Side-chain changes in a nanobody designed against a UBA domain-containing protein

The target was a UBA domain-containing protein from Actinomycetota.

Target sequence: MGETTEIIEPNGGEHSKVESWRLHVLMEAGYPLSLAERLAGSEADLHRAVELVGQGCAPETAVEILL

Starting nanobody, numbered sequentially: QVQLQESGGGLVQPGSSLRLSCAASGFTFSNYNMHWVRQAPGKGPEWVSIITWDGNETNYATSVKGRFSISRDNPSKTLYLQMNSLRPEDSAVYYCARVTLELDYDIDGVYAIMYRGQGTQVTVSS

Predicted starting complex, target first:
């Protein structure tokens, strides 16, 4: 019995599932809940949002850049 | 090596409750956010809930908000999902997961590497 590793891509079919996926990724990347909710519900680019905080940008500053 | 083992699923009637557990080992559990992800037959994985490493922030998919509650006990390295008011559409295999994010610069995308167990089946039927 082994642990399984999977790569999860967003399911782009339904808005609520896409927004939920975006929220999950943003919180995992380190955005506090309120900021992750703002970004997830916006058209902000998910790749750029994850990249900014991964490079050391404070989440509050990243939101200002993205929105 | 990361190991996660889900338990607590079963066959229940609509409106019932279930509590899922996930035993974690092979990593410092209290350093990682944890997730519940579910997958119904013929569908892609669906994010259900996240809890931060310290337990202080949680969130839920809209479809389960108000009915499900995620929690963790860091000393016992255990993650939980309390599922209330279960509906047939909640039927799925439920996985607890630790997630690593990777950037894909070729398509400007993000993908997640999910470390999970074998899952626990939840079946809600009339």
């Amino acid at each position: 019995m082994g642990e399984t590793t999977e790569i999860i891509e967003p399911n782009g079919g339904e808005h609520s599932k896409v927004e939920s996926w975006r929220l999950h990724v943003l919180m995992e990347a380190g955005y506090p809940l309120s900021l992750a909710e703002r970004l997830a519900g916006s058209e902000a680019d998910l790749h750029r949002a994850v990249e900014l905080v991964g490079q050391g940008c404070a989440p509050e500053t990243a939101v200002e850049i993205l929105l | 090596q990361v190991q996660l083992q889900e338990s607590g699923g079963g066959l229940v009637q609509p409106g019932s409750s279930l509590r899922l557990s996930c035993a974690a080992s092979g990593f410092t559990f209290s350093n990682y956010n944890m997730h519940w992800v579910r997958q119904a037959p013929g569908k892609g994985p669906e994010w259900v809930s996240i809890i931060t490493w310290d337990g202080n922030e949680t969130n839920y998919a809209t479809s389960v908000k108000g009915r499900f509650s995620i929690s963790r006990d860091n000393p016992s390295k255990t993650l939980y999902l309390q599922m209330n008011s279960l509906r047939p559409e909640d039927s799925a295999v439920y996985y607890c997961a630790r997630v690593t994010l990777e950037l894909d610069y070729d398509i400007d995308g993000v993908y997640a590497i999910m470390y999970r167990g074998q899952g626990t089946q939840v079946t809600v039927s009339s």

All structures, and all effects of changes on binding, were computed rather than measured.

1. Our model suggested that E102R, in the binder's CDR3, did not affect recognition of the target. Neither glutamate nor arginine made a lasting contact, so the reversed charge apparently had no partner in this design. The starting sequence remained the baseline.

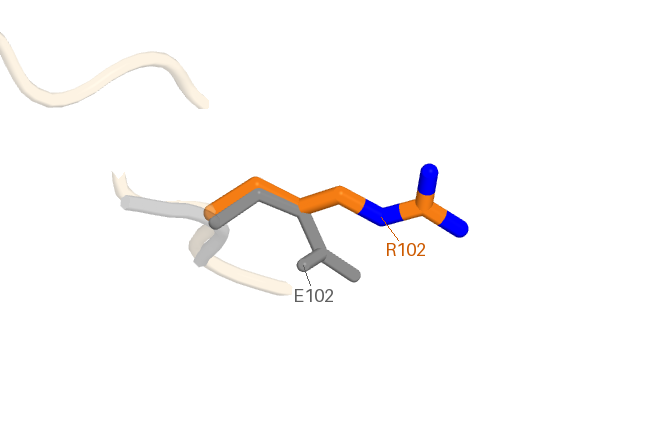
Close-up of E102R, with the old side chain gray and the new one orange; target residues, otherwise blue, are too distant to appear. Dashes in these pictures mark polar contacts in a single prediction; some don't hold up in repeat predictions, and the text doesn't count them.

2. The predicted grip of the N33S/T52A variant loosened greatly. In CDR1, Asn33 had hydrogen-bonded to target Glu28, which the shorter serine hardly reached. In CDR2, Ala52 gave up threonine's marginal contact with target Met27, and Glu57 no longer rested against target Leu33. The missing hydrogen bond was a plausible cause, although neither change was tested alone. Both were discarded.

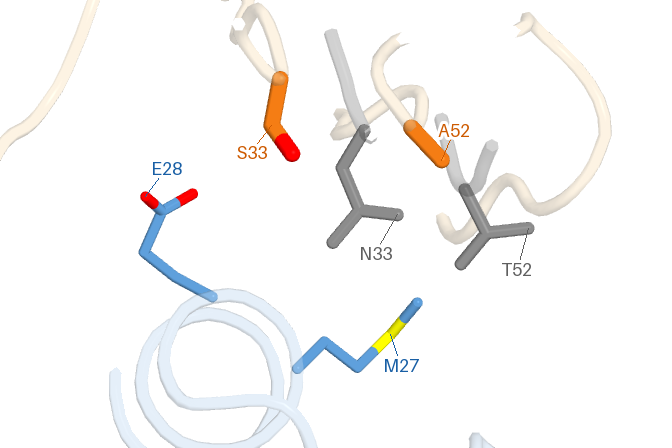
N33S and T52A beside target Met27 and Glu28.

3. After E57A, in CDR2, the binder showed about the same computed affinity as the baseline. Glu57 had lain against target Leu33 and hydrogen-bonded to its backbone, whereas alanine only grazed target Met27. Binder Tyr105 meanwhile gained packing against target Glu51. The Leu33 contacts seemed dispensable, but the change was not kept.

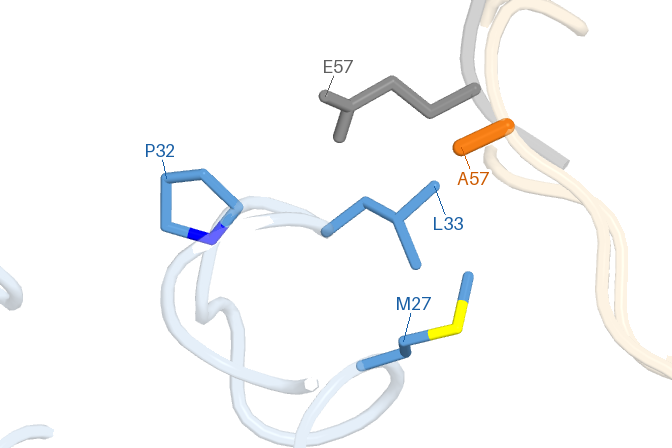
E57A with target Met27, Pro32 and Leu33.

4. Our model suggested that Y111V, in CDR3, enhanced recognition of the target. Tyrosine had only brushed target Ile7 and Ile8, while valine settled against Glu6 on the target's N-terminal strand. A compact, β-branched residue favors extended backbones and may have fitted better beside that strand. Although binder Asp108 drew back from target His47, this design became the baseline.

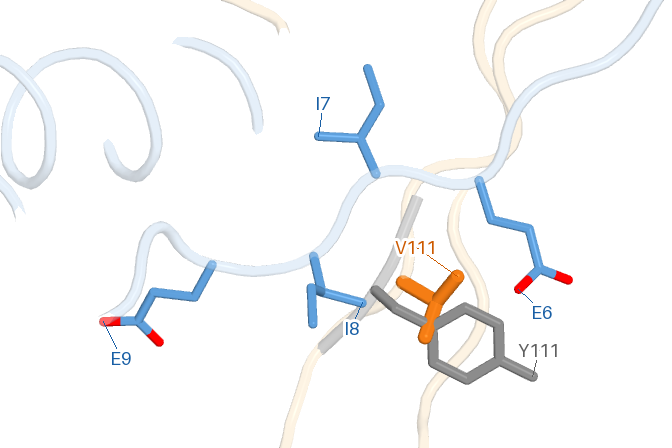
Y111V alongside target Glu6, Ile7, Ile8 and Glu9.

5. The modelled grip of the E57D/D108Y/V111Y variant loosened. Asp57 lost the hydrogen bond to target Leu33, Tyr108 leaned on target His47, and the restored Tyr111 gave up target Glu6. Binder Pro45, Ile113 and Arg116 also lost contacts with target Ile7, Thr4 and Thr5, respectively. This retreat from the strand was consistent with a preference for Val111, though the other changes may have contributed. None was retained.

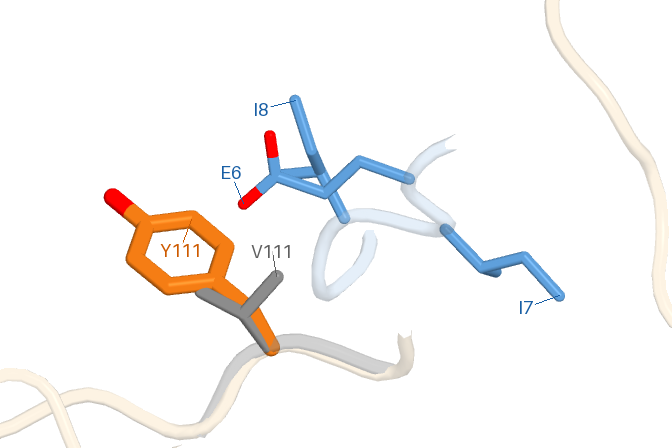
V111Y near target Glu6, Ile7 and Ile8.

6. After V110I, in CDR3, predicted affinity was on a par with the baseline. Isoleucine preserved valine's contacts with target Leu46, His47 and Val50 and also reached Trp21, but binder Asn59 lost its hydrogen bond to target Glu37. The site appeared to accommodate either aliphatic residue, and Val110 stayed.

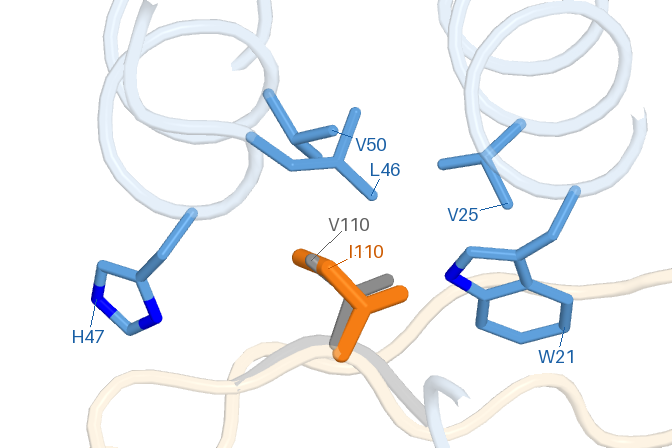
V110I among target Trp21, Val25, Leu46, His47 and Val50.

7. Our model suggested that V99K, in CDR3, severely hindered recognition of the target. Val99 had sat against target Glu28. Lysine might in principle have paired with that acid, but the complex could not be modelled reliably, leaving no new contacts to interpret. A long, charged side chain may simply not have fitted, and the change was rejected.

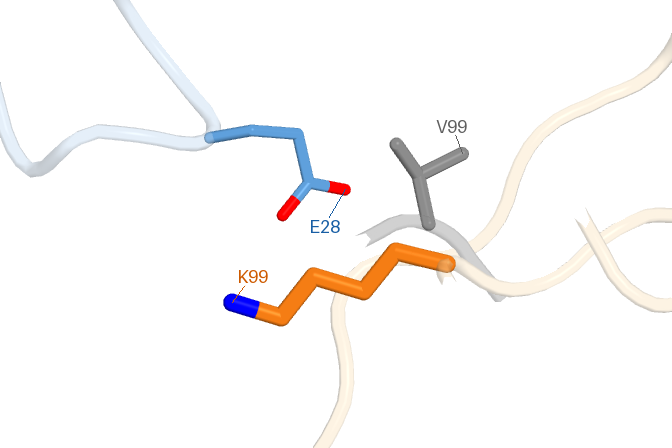
V99K next to target Glu28.

8. The predicted grip of the N59S/V110I variant neither tightened nor loosened. In CDR2, Ser59 stayed against target Leu23 and Met27 but lost asparagine's contact with Leu33 and hydrogen bond to Glu37. Ile110 added target Trp21 and Val25 to its neighbors. Along the strand, binder Arg116 met target Glu3 as binder Ile113 left target Thr4. These shifts either balanced or mattered little, and the baseline stood.

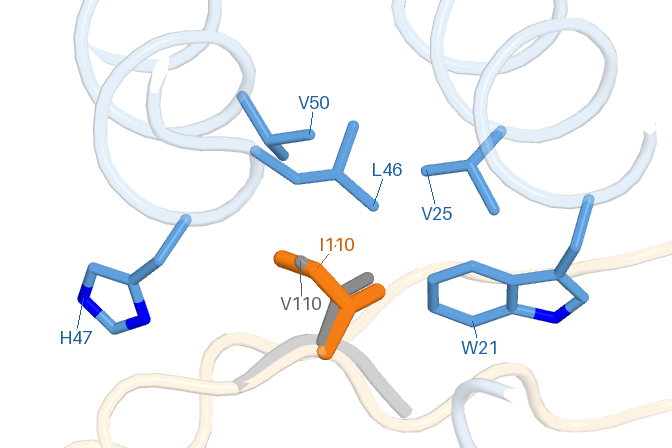
V110I with target Trp21, Val25, Leu46, His47 and Val50.

9. After E57D, A112L and M114E, the binder showed a loss in computed affinity relative to the baseline. In CDR3, Ala112 and Met114 had formed backbone hydrogen bonds with target Ile7 and Thr5, respectively. These disappeared, although Leu112 still touched target Trp21, and Glu114 placed a negative charge near target Glu6. Asp57 touched target Leu33 without bonding to it. Repulsion and disrupted strand pairing were likely contributors, but no change was isolated and all were dropped.

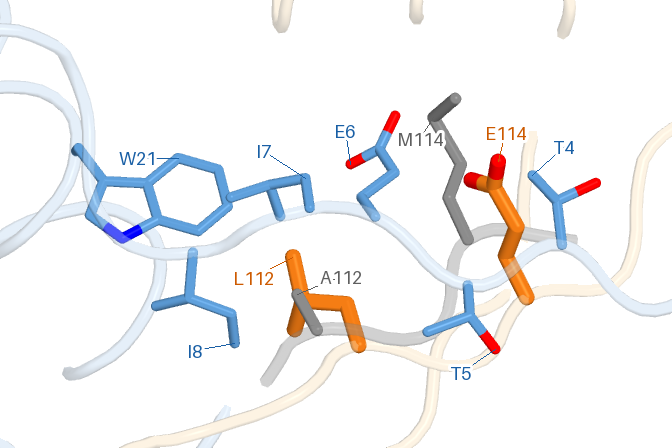
A112L and M114E with target Thr4 through Ile8 and Trp21.

10. Our model suggested that L101I, E102R and I107P, all in CDR3, together enhanced recognition of the target. Ile101 kept target Val25 and Glu28 but relinquished Ala29 and Val50, and position 107 made no lasting contact before or after. Arg102 now formed a salt bridge with target Glu6, and the backbone of binder Asp104 hydrogen-bonded to target His47. Because E102R alone had been neutral, Val111 or the accompanying changes may have positioned the arginine. The whole set entered the baseline.

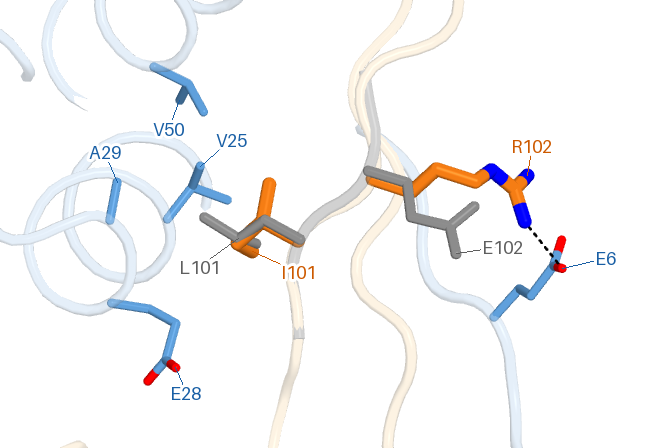
L101I and E102R with target Glu6, Val25, Glu28, Ala29 and Val50.

11. The modelled grip of the D108N/Y115F variant tightened. Within CDR3, Asn108 lay against target His47 as aspartate had, while the ring at position 115 moved from target Thr4 to Gly2 and Glu3. Removing a negative charge could have suited this acidic target, as could the repositioned ring, but the contacts did not distinguish between them. Both changes were carried forward.

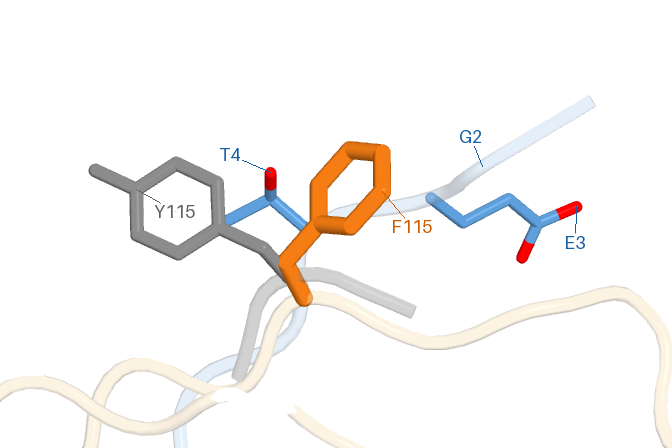
Y115F beside target Gly2, Glu3 and Thr4.

12. After Y105R, in CDR3, predicted affinity fell below that of the baseline. Tyr105 had rested on target His47 and Glu51 and hydrogen-bonded to the latter. Arginine made no stable contact, despite a charge complementary to that glutamate. This helical surface seemed to favor a ring bearing a hydroxyl, and Tyr105 was retained.

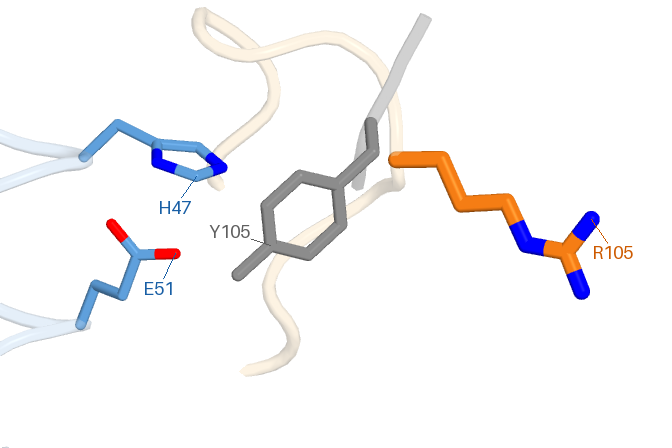
Y105R with target His47 and Glu51.

13. Our model suggested that V99Y, Y105N and M114Y together strongly hindered recognition of the target. Tyr99 reached target His24 as well as Glu28, while Asn105 lost hold of target His47 and Glu51. Tyr114 bonded to target Glu6, left Ile7 and switched its backbone partner from Thr5 to Thr4. Binder Pro45, Trp47 and Ile50 also lost packing. The bulky rings may have displaced the interface, compounding the loss of Tyr105. The baseline was unchanged.

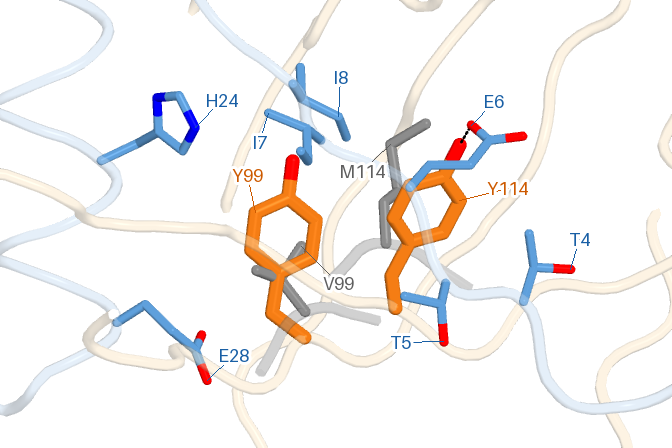
M114Y and V99Y with target Thr4 through Ile8, His24 and Glu28.

14. The predicted grip of the R102S variant loosened sharply. Serine made no lasting contact in place of the salt bridge to target Glu6. Further along the loop, binder Asp104 and Tyr105 lost their hydrogen bonds to target His47 and Glu51, and the backbones of binder Pro107 and Gly109 engaged that histidine instead. Arg102 thus appeared to support the arrangement of CDR3 in this baseline, and it was kept.

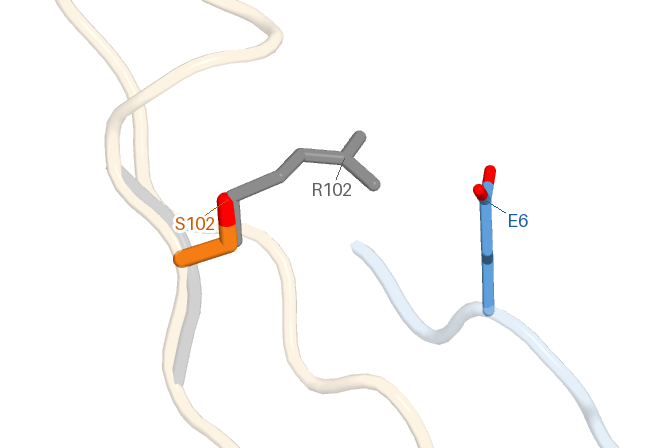
R102S near target Glu6.

15. After I101L, R102E and A112L, the binder showed a large loss in computed affinity. Leu101 regained target Ala29 and Val50, and Leu112 reached target Trp21 and Val25 while preserving its backbone bond to Ile7. Glu102, however, could not pair with target Glu6. Given the result for R102S, loss of the arginine was the likeliest explanation, and the design was set aside.

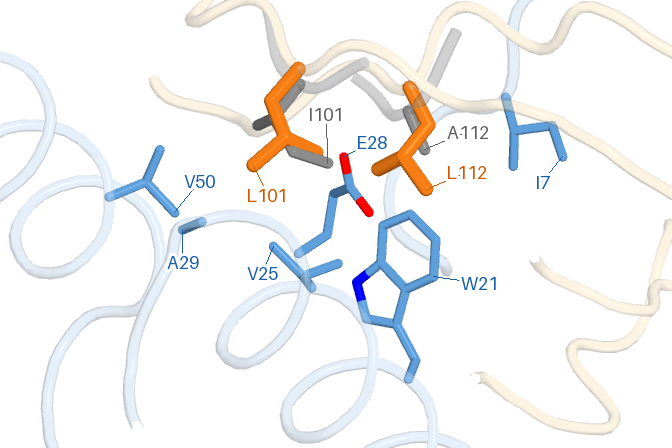
I101L and A112L with target Ile7, Trp21, Val25, Glu28, Ala29 and Val50.

16. Our model suggested that M114L enhanced recognition of the target. Leucine maintained methionine's backbone hydrogen bond to target Thr5 and its contact with Ile7. It also nestled against that threonine, as did binder Arg116. The branched, less flexible side chain probably fitted the strand more closely, and the change was adopted.

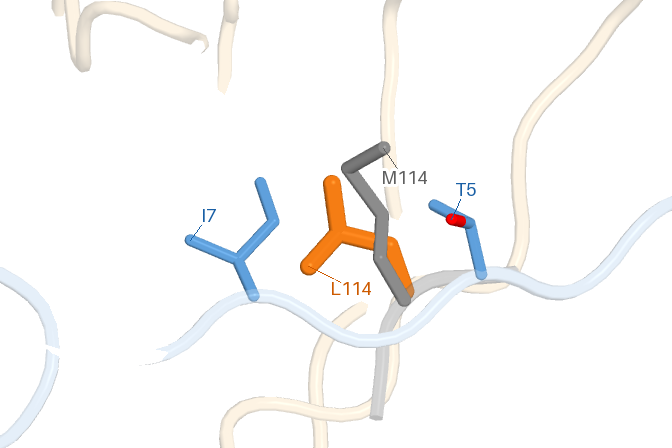
M114L beside target Thr5 and Ile7.

The best design overall combined L101I, E102R, I107P, D108N, Y111V, M114L and Y115F, all in CDR3. It was predicted to bind far better than the starting nanobody, and its interface was modelled with confidence.

Final sequence: QVQLQESGGGLVQPGSSLRLSCAASGFTFSNYNMHWVRQAPGKGPEWVSIITWDGNETNYATSVKGRFSISRDNPSKTLYLQMNSLRPEDSAVYYCARVTIRLDYDPNGVVAILFRGQGTQVTVSS

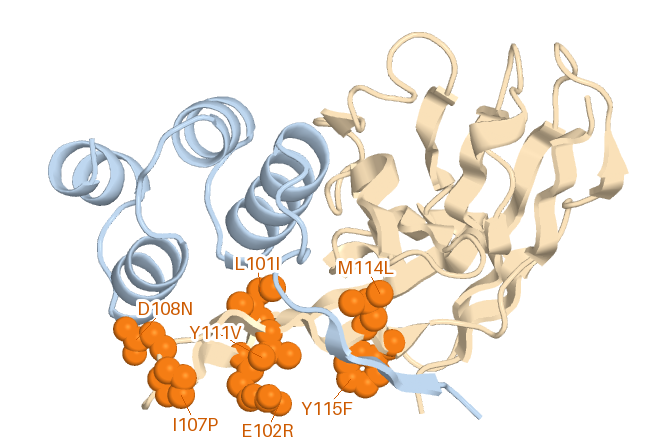
The final complex, with the target pale blue, the binder pale orange and side chains that differ from the start as orange spheres.

The predictions favored a binder that paired with the target's N-terminal strand while covering its helices. Binder Ala112, Leu114 and Arg116 made backbone hydrogen bonds with target Ile7, Thr5 and Glu3, respectively. Beside this strand, the preferred side chains were aliphatic at positions 111 and 114, namely valine and leucine. Arginine was favored at 102 once it could reach target Glu6, and Arg116 formed a similar salt bridge with target Glu3.

On the helices, binder Asn33 and His35 supplied hydrogen bonds to target Glu28, with the aliphatic Val99 and Ile101 alongside. The binder's framework Trp47 spanned target Ile7, Ser20, Trp21 and His24. Around target His47, the favored arrangement had a hydrophobic Leu103, tyrosine at 105 and either valine or isoleucine at 110. Binder positions 57 and 59 appeared more tolerant of smaller side chains.

The predictions argued most directly against lysine at 99, arginine in place of Tyr105 and removal of an engaged Arg102. On evidence from combined changes only, they also disfavored shortening Asn33 and Thr52, placing tyrosine at 99 or 114, and putting glutamate at 114 near target Glu6. Extra hydrophobic contact did not by itself ensure higher predicted affinity, and a complementary charge appeared useful only where it could reach a partner.